# Substitutions in a minibinder against dihydrofolate reductase

The target is dihydrofolate reductase from Alcaligenaceae, the enzyme that reduces dihydrofolate to tetrahydrofolate. The site spans helices and loops, where several arginines, a lysine and a glutamate lie among prolines, alanines and leucines. All structures and outcomes here are computed, and none is measured.

Target sequence: MPPGPPIRLVVAYTDNRVIGRDGAMPWRLPADLAHFKRSTLGHPIIMGRKTWLSLGRPLPGRRNLVLSRDPAFAAPGAEHHATLEAALASCAQADLVCVIGGEQVFRLALPLADELIATEIHADLDGDTWFPPLPAGQWRETERLPQPPENGLAYDFVTYRRVPGTQAA

Starting sequence of the 70-residue binder: MTLMEVVEKAEVEAYKEISKLQQKINELEKSGKLSPELAKKMLEGAKDLVTAVEEAFEKLEELVKEWEKQ

In silico complex, binder last:
Amino acid sequence: MPPGPPIRLVVAYTDNRVIGRDGAMPWRLPADLAHFKRSTLGHPIIMGRKTWLSLGRPLPGRRNLVLSRDPAFAAPGAEHHATLEAALASCAQADLVCVIGGEQVFRLALPLADELIATEIHADLDGDTWFPPLPAGQWRETERLPQPPENGLAYDFVTYRRVPGTQAA
Amino acid sequence: MTLMEVVEKAEVEAYKEISKLQQKINELEKSGKLSPELAKKMLEGAKDLVTAVEEAFEKLEELVKEWEKQ
């Protein structure tokens, strides 16, 4: 089978790797919203049900693909897929596919992913969902762009690329 | 500075103002001046506003790109 399109993970996490609490982070980093848009616009975005509900609406300019094992799940304005594999198969003609969360979807996608666009927030925050640790030897940091602090949070935009030959698939 | 760069800066500024709104709502809820139920509804409104800003700037960016081709 030909290889599928590259897979980009797009995520913001804290020093203690928190990505969410109760389905959301209460405050956003304004420059990170623009960075997220730049990183995903024009590409399919794959997400879990909890992330979809947190957004509350489809993100414009992108195919929205929501993973749920519930065959009756309805996501108006988005596509429903039962598995990550099915969602990826539906994106075979895309130049790039983005995965935007949550925790379980990141865990499924990380072994397959080619690129990680991370916002690393330099704080320890309380949370109930986490981004998995990067497996040693499989990922290389290729860019780190410190950002002006916002809302009392220091953070960086960081790019990691997969070391060739380390994908599970 | 290109027109596209000016547009992106404007978008970030819009998100900054929405962030201030969200912060104020959270402060009022924490102090007990705003009920958790009403705060939740107001924060959902702020999310709608983020989406509206994103849509508006996407359309404007398309127009700037059309202009740049001329």

Each candidate is compared with the parent sequence, meaning the best design up to that point. Substitutions are always in the binder.

## D48Y

What happens with D48Y, in helix 2?

The prediction stays about level, and the parent sequence is kept. An acid gives way to an aromatic ring, but neither design can be placed reliably on the target, so contacts offer no explanation.

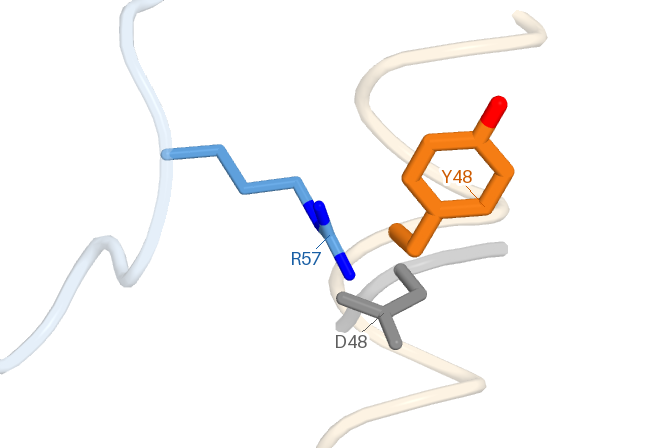
D48Y near target R57, with the old side chain in gray, the new one in orange and target residues in blue. The close-ups each come from a single predicted structure, whose polar contacts are dashed; the text follows the consensus of the predictions, so the two can differ.

## K16I + E58D

How does K16I + E58D fare, with a substitution in each helix?

It is disfavored by the calculation and dropped. Helix 1 loses a positive charge and an acid on helix 2 gets shorter. The binding geometry is still uncertain, and neither substitution can be singled out.

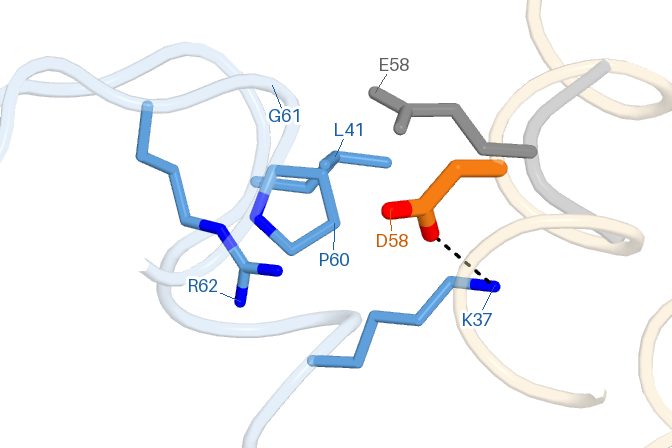
E58D with target K37, L41 and P60.

## N26E

What does N26E do on helix 1?

It comes out ahead in the prediction, and this candidate becomes the parent sequence. The binder now has a well-defined position, in which its E26 forms a salt bridge with target R28. Pairing with that arginine, which neutral asparagine cannot do by charge, plausibly helps locate the helix.

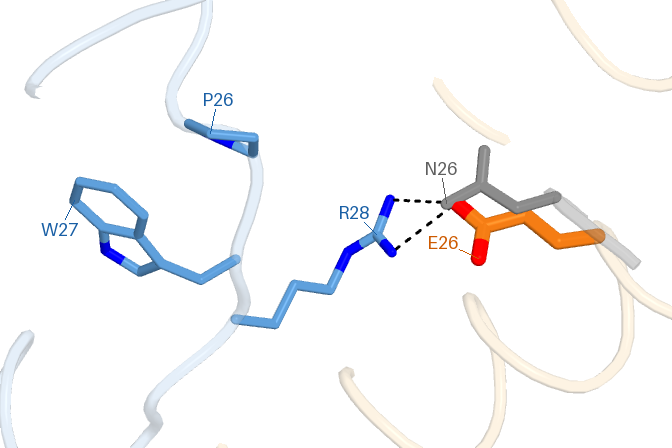
N26E beside target P26, W27 and R28.

## K16R + E58I

Where does K16R + E58I take the design?

Computed binding goes up sharply, and both substitutions are carried forward. Binder R16 rests against target P30, as the lysine does, and adds a salt bridge to target E150. Binder I58 takes over the glutamate's contacts with target L41 and P60, a nonpolar patch that probably suits a hydrocarbon better than an acid. The gain belongs to the pair, and comes despite a lost hydrogen bond from binder S19 to target N151.

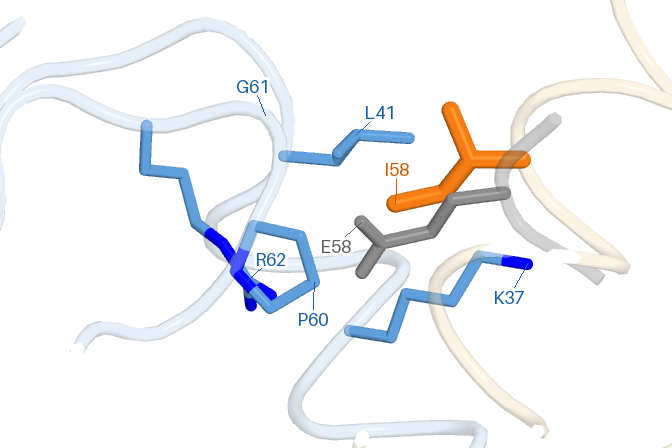
E58I with target K37, L41 and P60.

## E11Y + E61Q

What follows when E11Y + E61Q replaces an acid on each helix?

The modelled interface deteriorates severely, so both glutamates stay. In the parent sequence, each forms a salt bridge with target K37. Binder Y11 instead lies against target A34 and K37, while Q61 offers the lysine only a hydrogen bond. Binder Q22 and T51 also lose their packing against target R28 and R57, respectively. Depriving K37 of its charged partners is a likely cause.

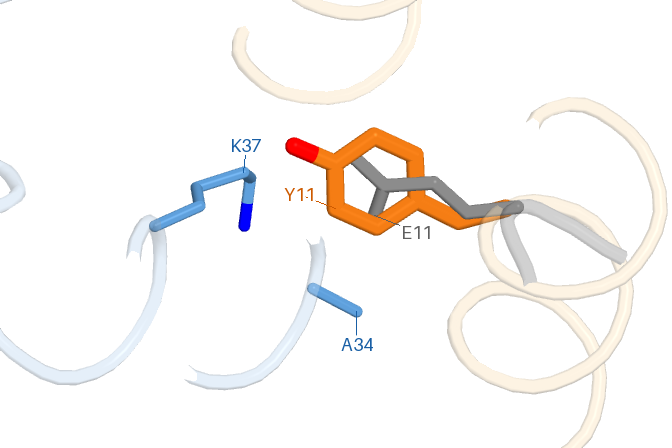
E11Y next to target A34 and K37.

## R16F

How does R16F, on helix 1, compare?

It comes out behind in the prediction, and arginine is retained. Phenylalanine still touches target P30 but loses the packing and salt bridge with target E150. Binder S19 regains its hydrogen bond to target N151, apparently too little to make up for the ion pair.

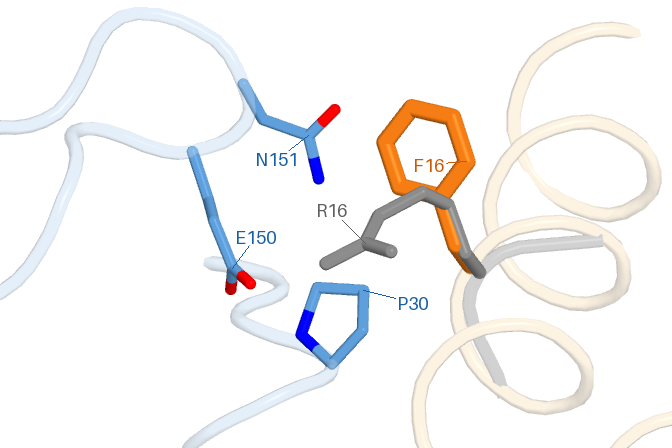
R16F with target P30, E150 and N151.

## E54Y

What is the effect of E54Y in helix 2?

Computed binding goes down steeply, and the candidate is set aside. Binder E54 sits against target K37 and P60 and forms a salt bridge with R62. Tyrosine keeps that packing and adds R62 to it, but a hydrogen bond replaces the salt bridge. Binder Q23 also gains a hydrogen bond to target N151. The lost charge pair or a poor fit of the bulky ring may outweigh these additions.

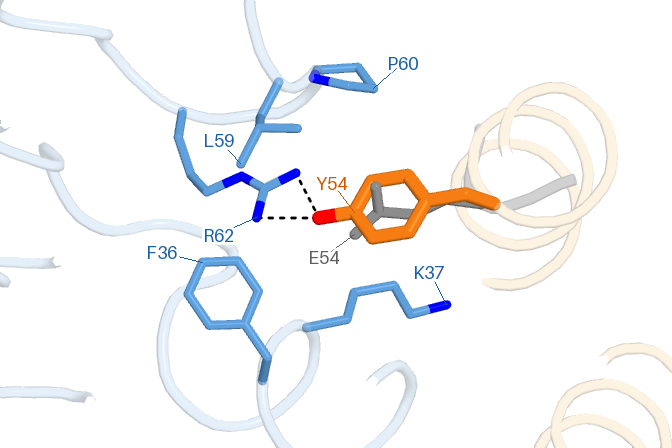
E54Y among target K37, P60 and R62.

## T51Y

Does T51Y, a turn earlier on helix 2, make a difference?

It is predicted to be harmless but no real help, so threonine stays. Binder T51 touches target R57 and P60, whereas tyrosine lies against L55, R57 and L59 and hydrogen-bonds to the L55 backbone. Binder S19 and Q23 gain hydrogen bonds to target N151, while binder E54 loses touch with target P60. New contacts need not raise predicted affinity.

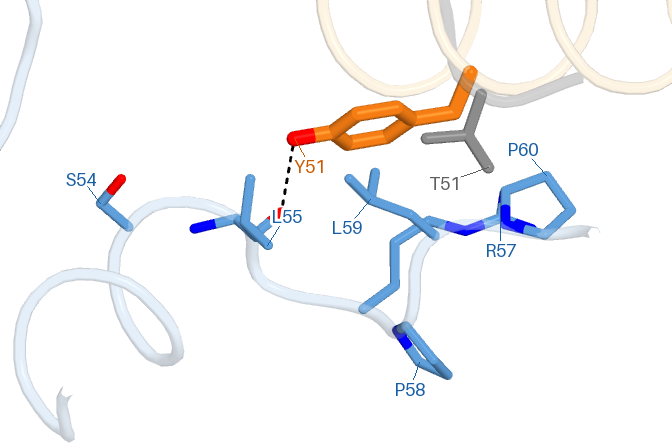
T51Y alongside target L55, R57, L59 and P60.

## Q22M

What does the calculation make of Q22M on helix 1?

It shows no clear preference, and the parent sequence stands. Glutamine both leans on target R28 and hydrogen-bonds to it, while methionine keeps only the packing. That hydrogen bond may contribute little.

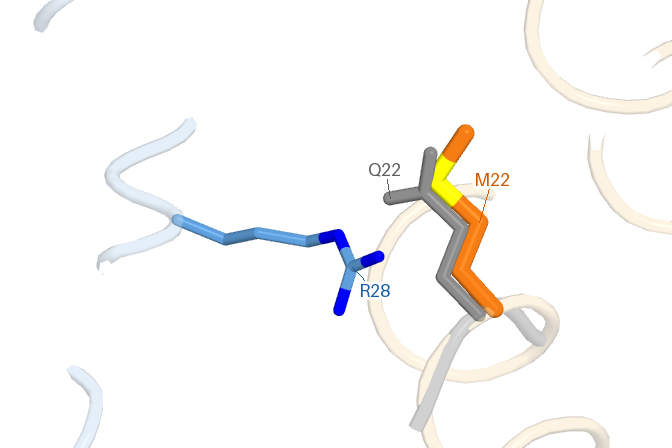
Q22M beside target R28.

## E11F

What happens with E11F alone?

This helix 1 substitution is predicted to be harmful and is discarded. Phenylalanine contacts target A34 and K37 but gives up the salt bridge to K37. As with tyrosine, a ring seems a poor trade for the charge, here even with binder E61 intact.

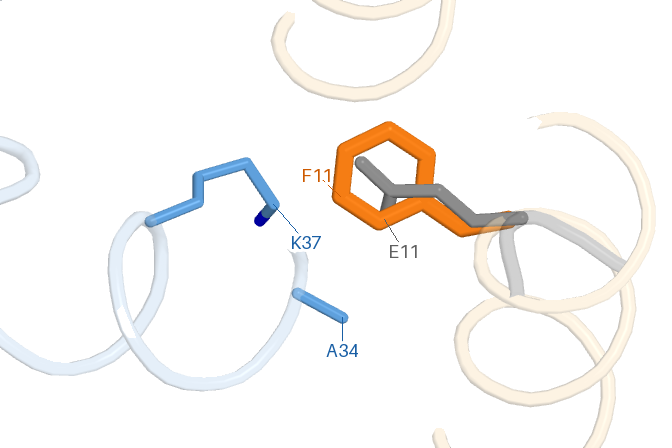
E11F next to target A34 and K37.

## E54Y + I58A

How does helix 2 take E54Y + I58A?

The pair falls far behind in the prediction, and neither is kept. Binder Y54 again exchanges the salt bridge with target R62 for a hydrogen bond and packing. The small A58 reaches target L41 but not P60. Binder E11 and T51 also lose packing against target K37 and P60, respectively. Since E54Y alone is already strongly disfavored, the alanine's share is unclear.

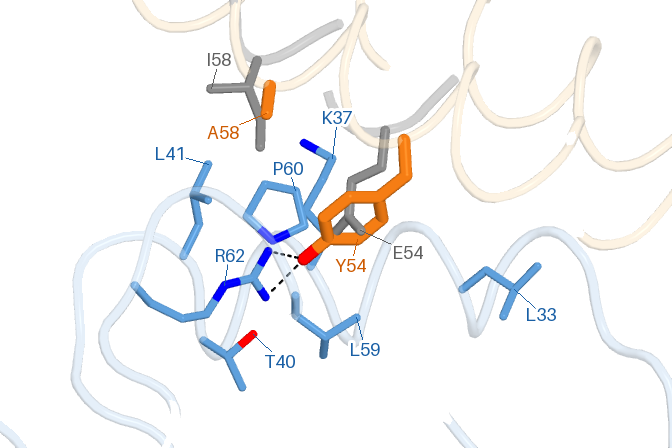
E54Y + I58A with target K37, L41, P60 and R62.

## E54K

What if E54K reverses the charge at binder position 54?

The candidate is heavily disfavored by the calculation and goes no further. It has no reliable placement on the target, so its contacts are unknown. A lysine where glutamate pairs with target R62 would probably be repelled by both that arginine and target K37.

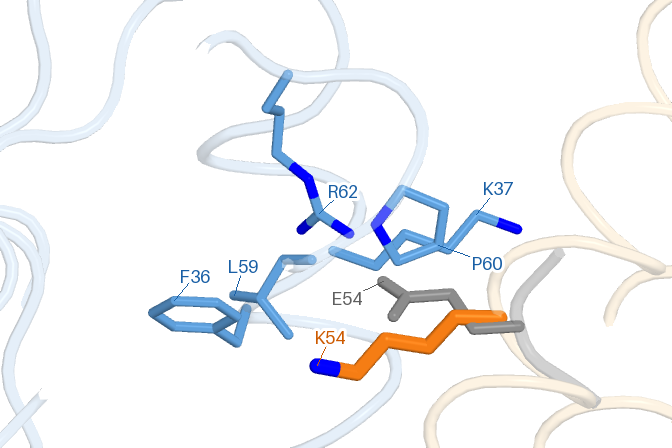
E54K laid onto the parent sequence's pose, with target K37, P60 and R62.

## E54M

And E54M at the same position?

The modelled interface improves, making this the new parent sequence. Methionine gives up the salt bridge to target R62, keeps the packing against K37 and P60, and reaches L33. The gain comes even though binder K47 now sits near the like charge of target R57.

The salt bridge therefore appears replaceable. A flexible nonpolar chain may fit this patch well enough to repay its loss, whereas the rigid tyrosine makes no contact with target L33.

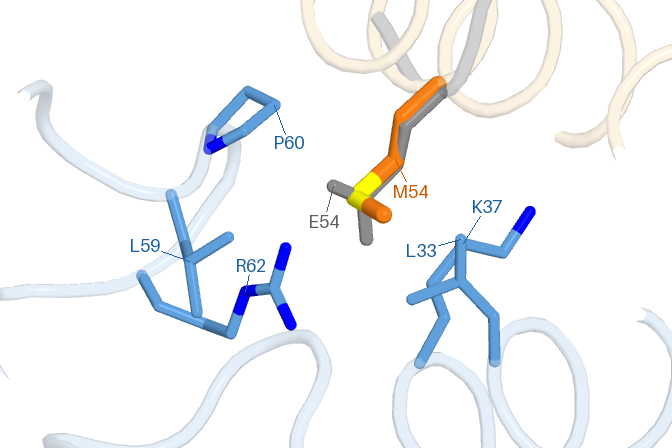
E54M among target L33, K37, P60 and R62.

## I58T

What does I58T change on helix 2?

Computed binding goes down by a wide margin, and isoleucine remains. Threonine keeps contact with target L41 and hydrogen-bonds to K37, but loses P60. Neither that bond nor the separation of binder K47 from target R57 compensates, which suggests that a larger nonpolar side chain covering both L41 and P60 matters here.

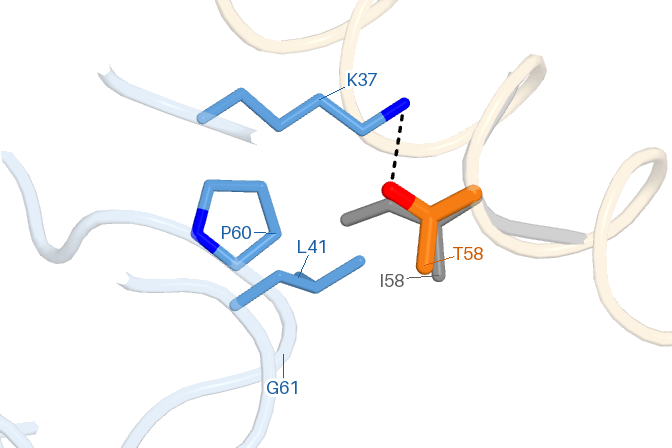
I58T with target K37, L41 and P60.

## E55I + K69A

How does E55I + K69A, also on helix 2, turn out?

The prediction is essentially unchanged, and the pair is not adopted. Binder position 55 touches target P60 as either glutamate or isoleucine, while position 69 makes no lasting target contact in either form. Binder T51 loses its contact with target R57, with no evident net cost.

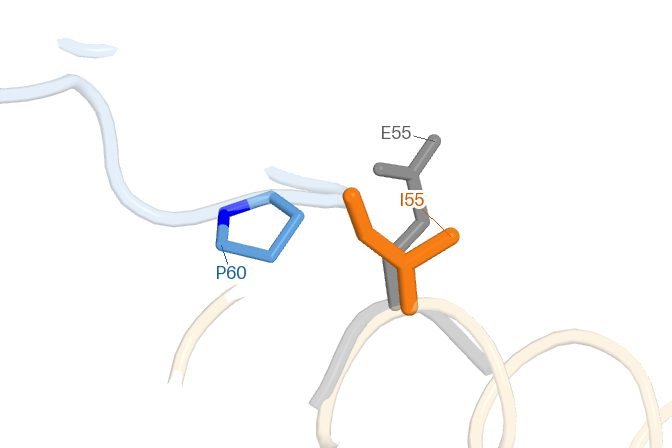
E55I beside target P60.

## V12L

What comes of enlarging a helix 1 side chain with V12L?

Computed binding holds about steady, so valine is kept. Both residues rest against target P30 and A31, and leucine's extra carbon finds no new partner.

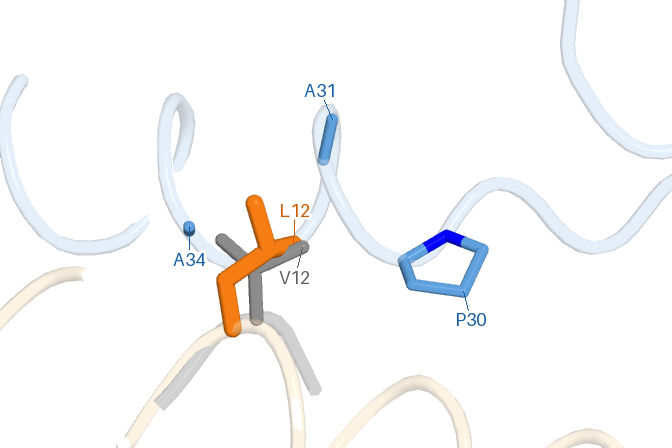
V12L near target P30, A31 and A34.

## M54R

How does the interface respond to M54R in helix 2?

The substitution is predicted to be very harmful, and methionine stays. Binder M54 nestles against target L33, K37 and P60, but the arginine candidate cannot be positioned with confidence. As with lysine, repulsion from target K37 and R62 is a reasonable inference.

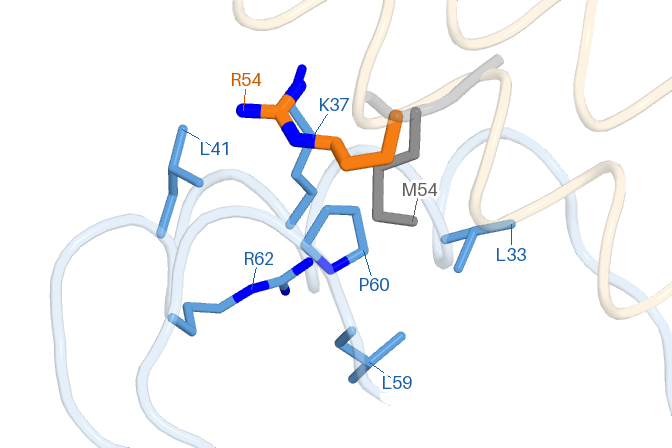
M54R laid onto the parent sequence's pose, with target L33, K37, P60 and R62.

## The resulting design

Which candidate leads overall?

It is the one carrying K16R + N26E + E54M + E58I. It comes out far ahead of the start in the prediction, and its interface is modelled with confidence.

Final sequence: MTLMEVVEKAEVEAYREISKLQQKIEELEKSGKLSPELAKKMLEGAKDLVTAVMEAFIKLEELVKEWEKQ

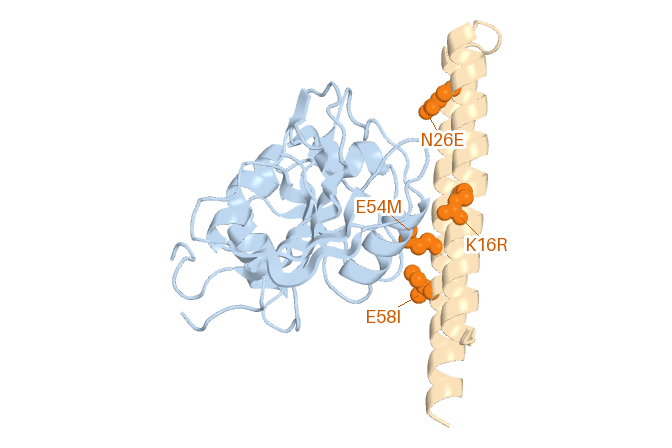
The whole final complex, with the target in pale blue, the binder in pale orange and the side chains that differ from the start as orange spheres.

## What does this target want from a binder?

The predictions favor a nonpolar center surrounded by complementary charges. On binder helix 2, they prefer a flexible methionine at 54 against target L33, K37 and P60, and a sizeable hydrophobic side chain, isoleucine, at 58 across target L41 and P60. On helix 1, binder V12 and Y15 cover the target helix around P30, although Y15 is never varied.

Around this center, the calculation favors acids at binder 11 and 26, facing target K37 and R28, and arginine at 16, facing target E150. Binder E61 also pairs with target K37, and binder E44 and D48 with target R57, but their separate contributions to this interface are untested.

The predictions argue against a positive charge or tyrosine at binder 54, aromatic rings in place of the charges at 11 and 16, and small or polar residues at 58. Binder positions 12, 22, 51, 55 and 69 tolerate the substitutions tried, with no clear gain in computed binding.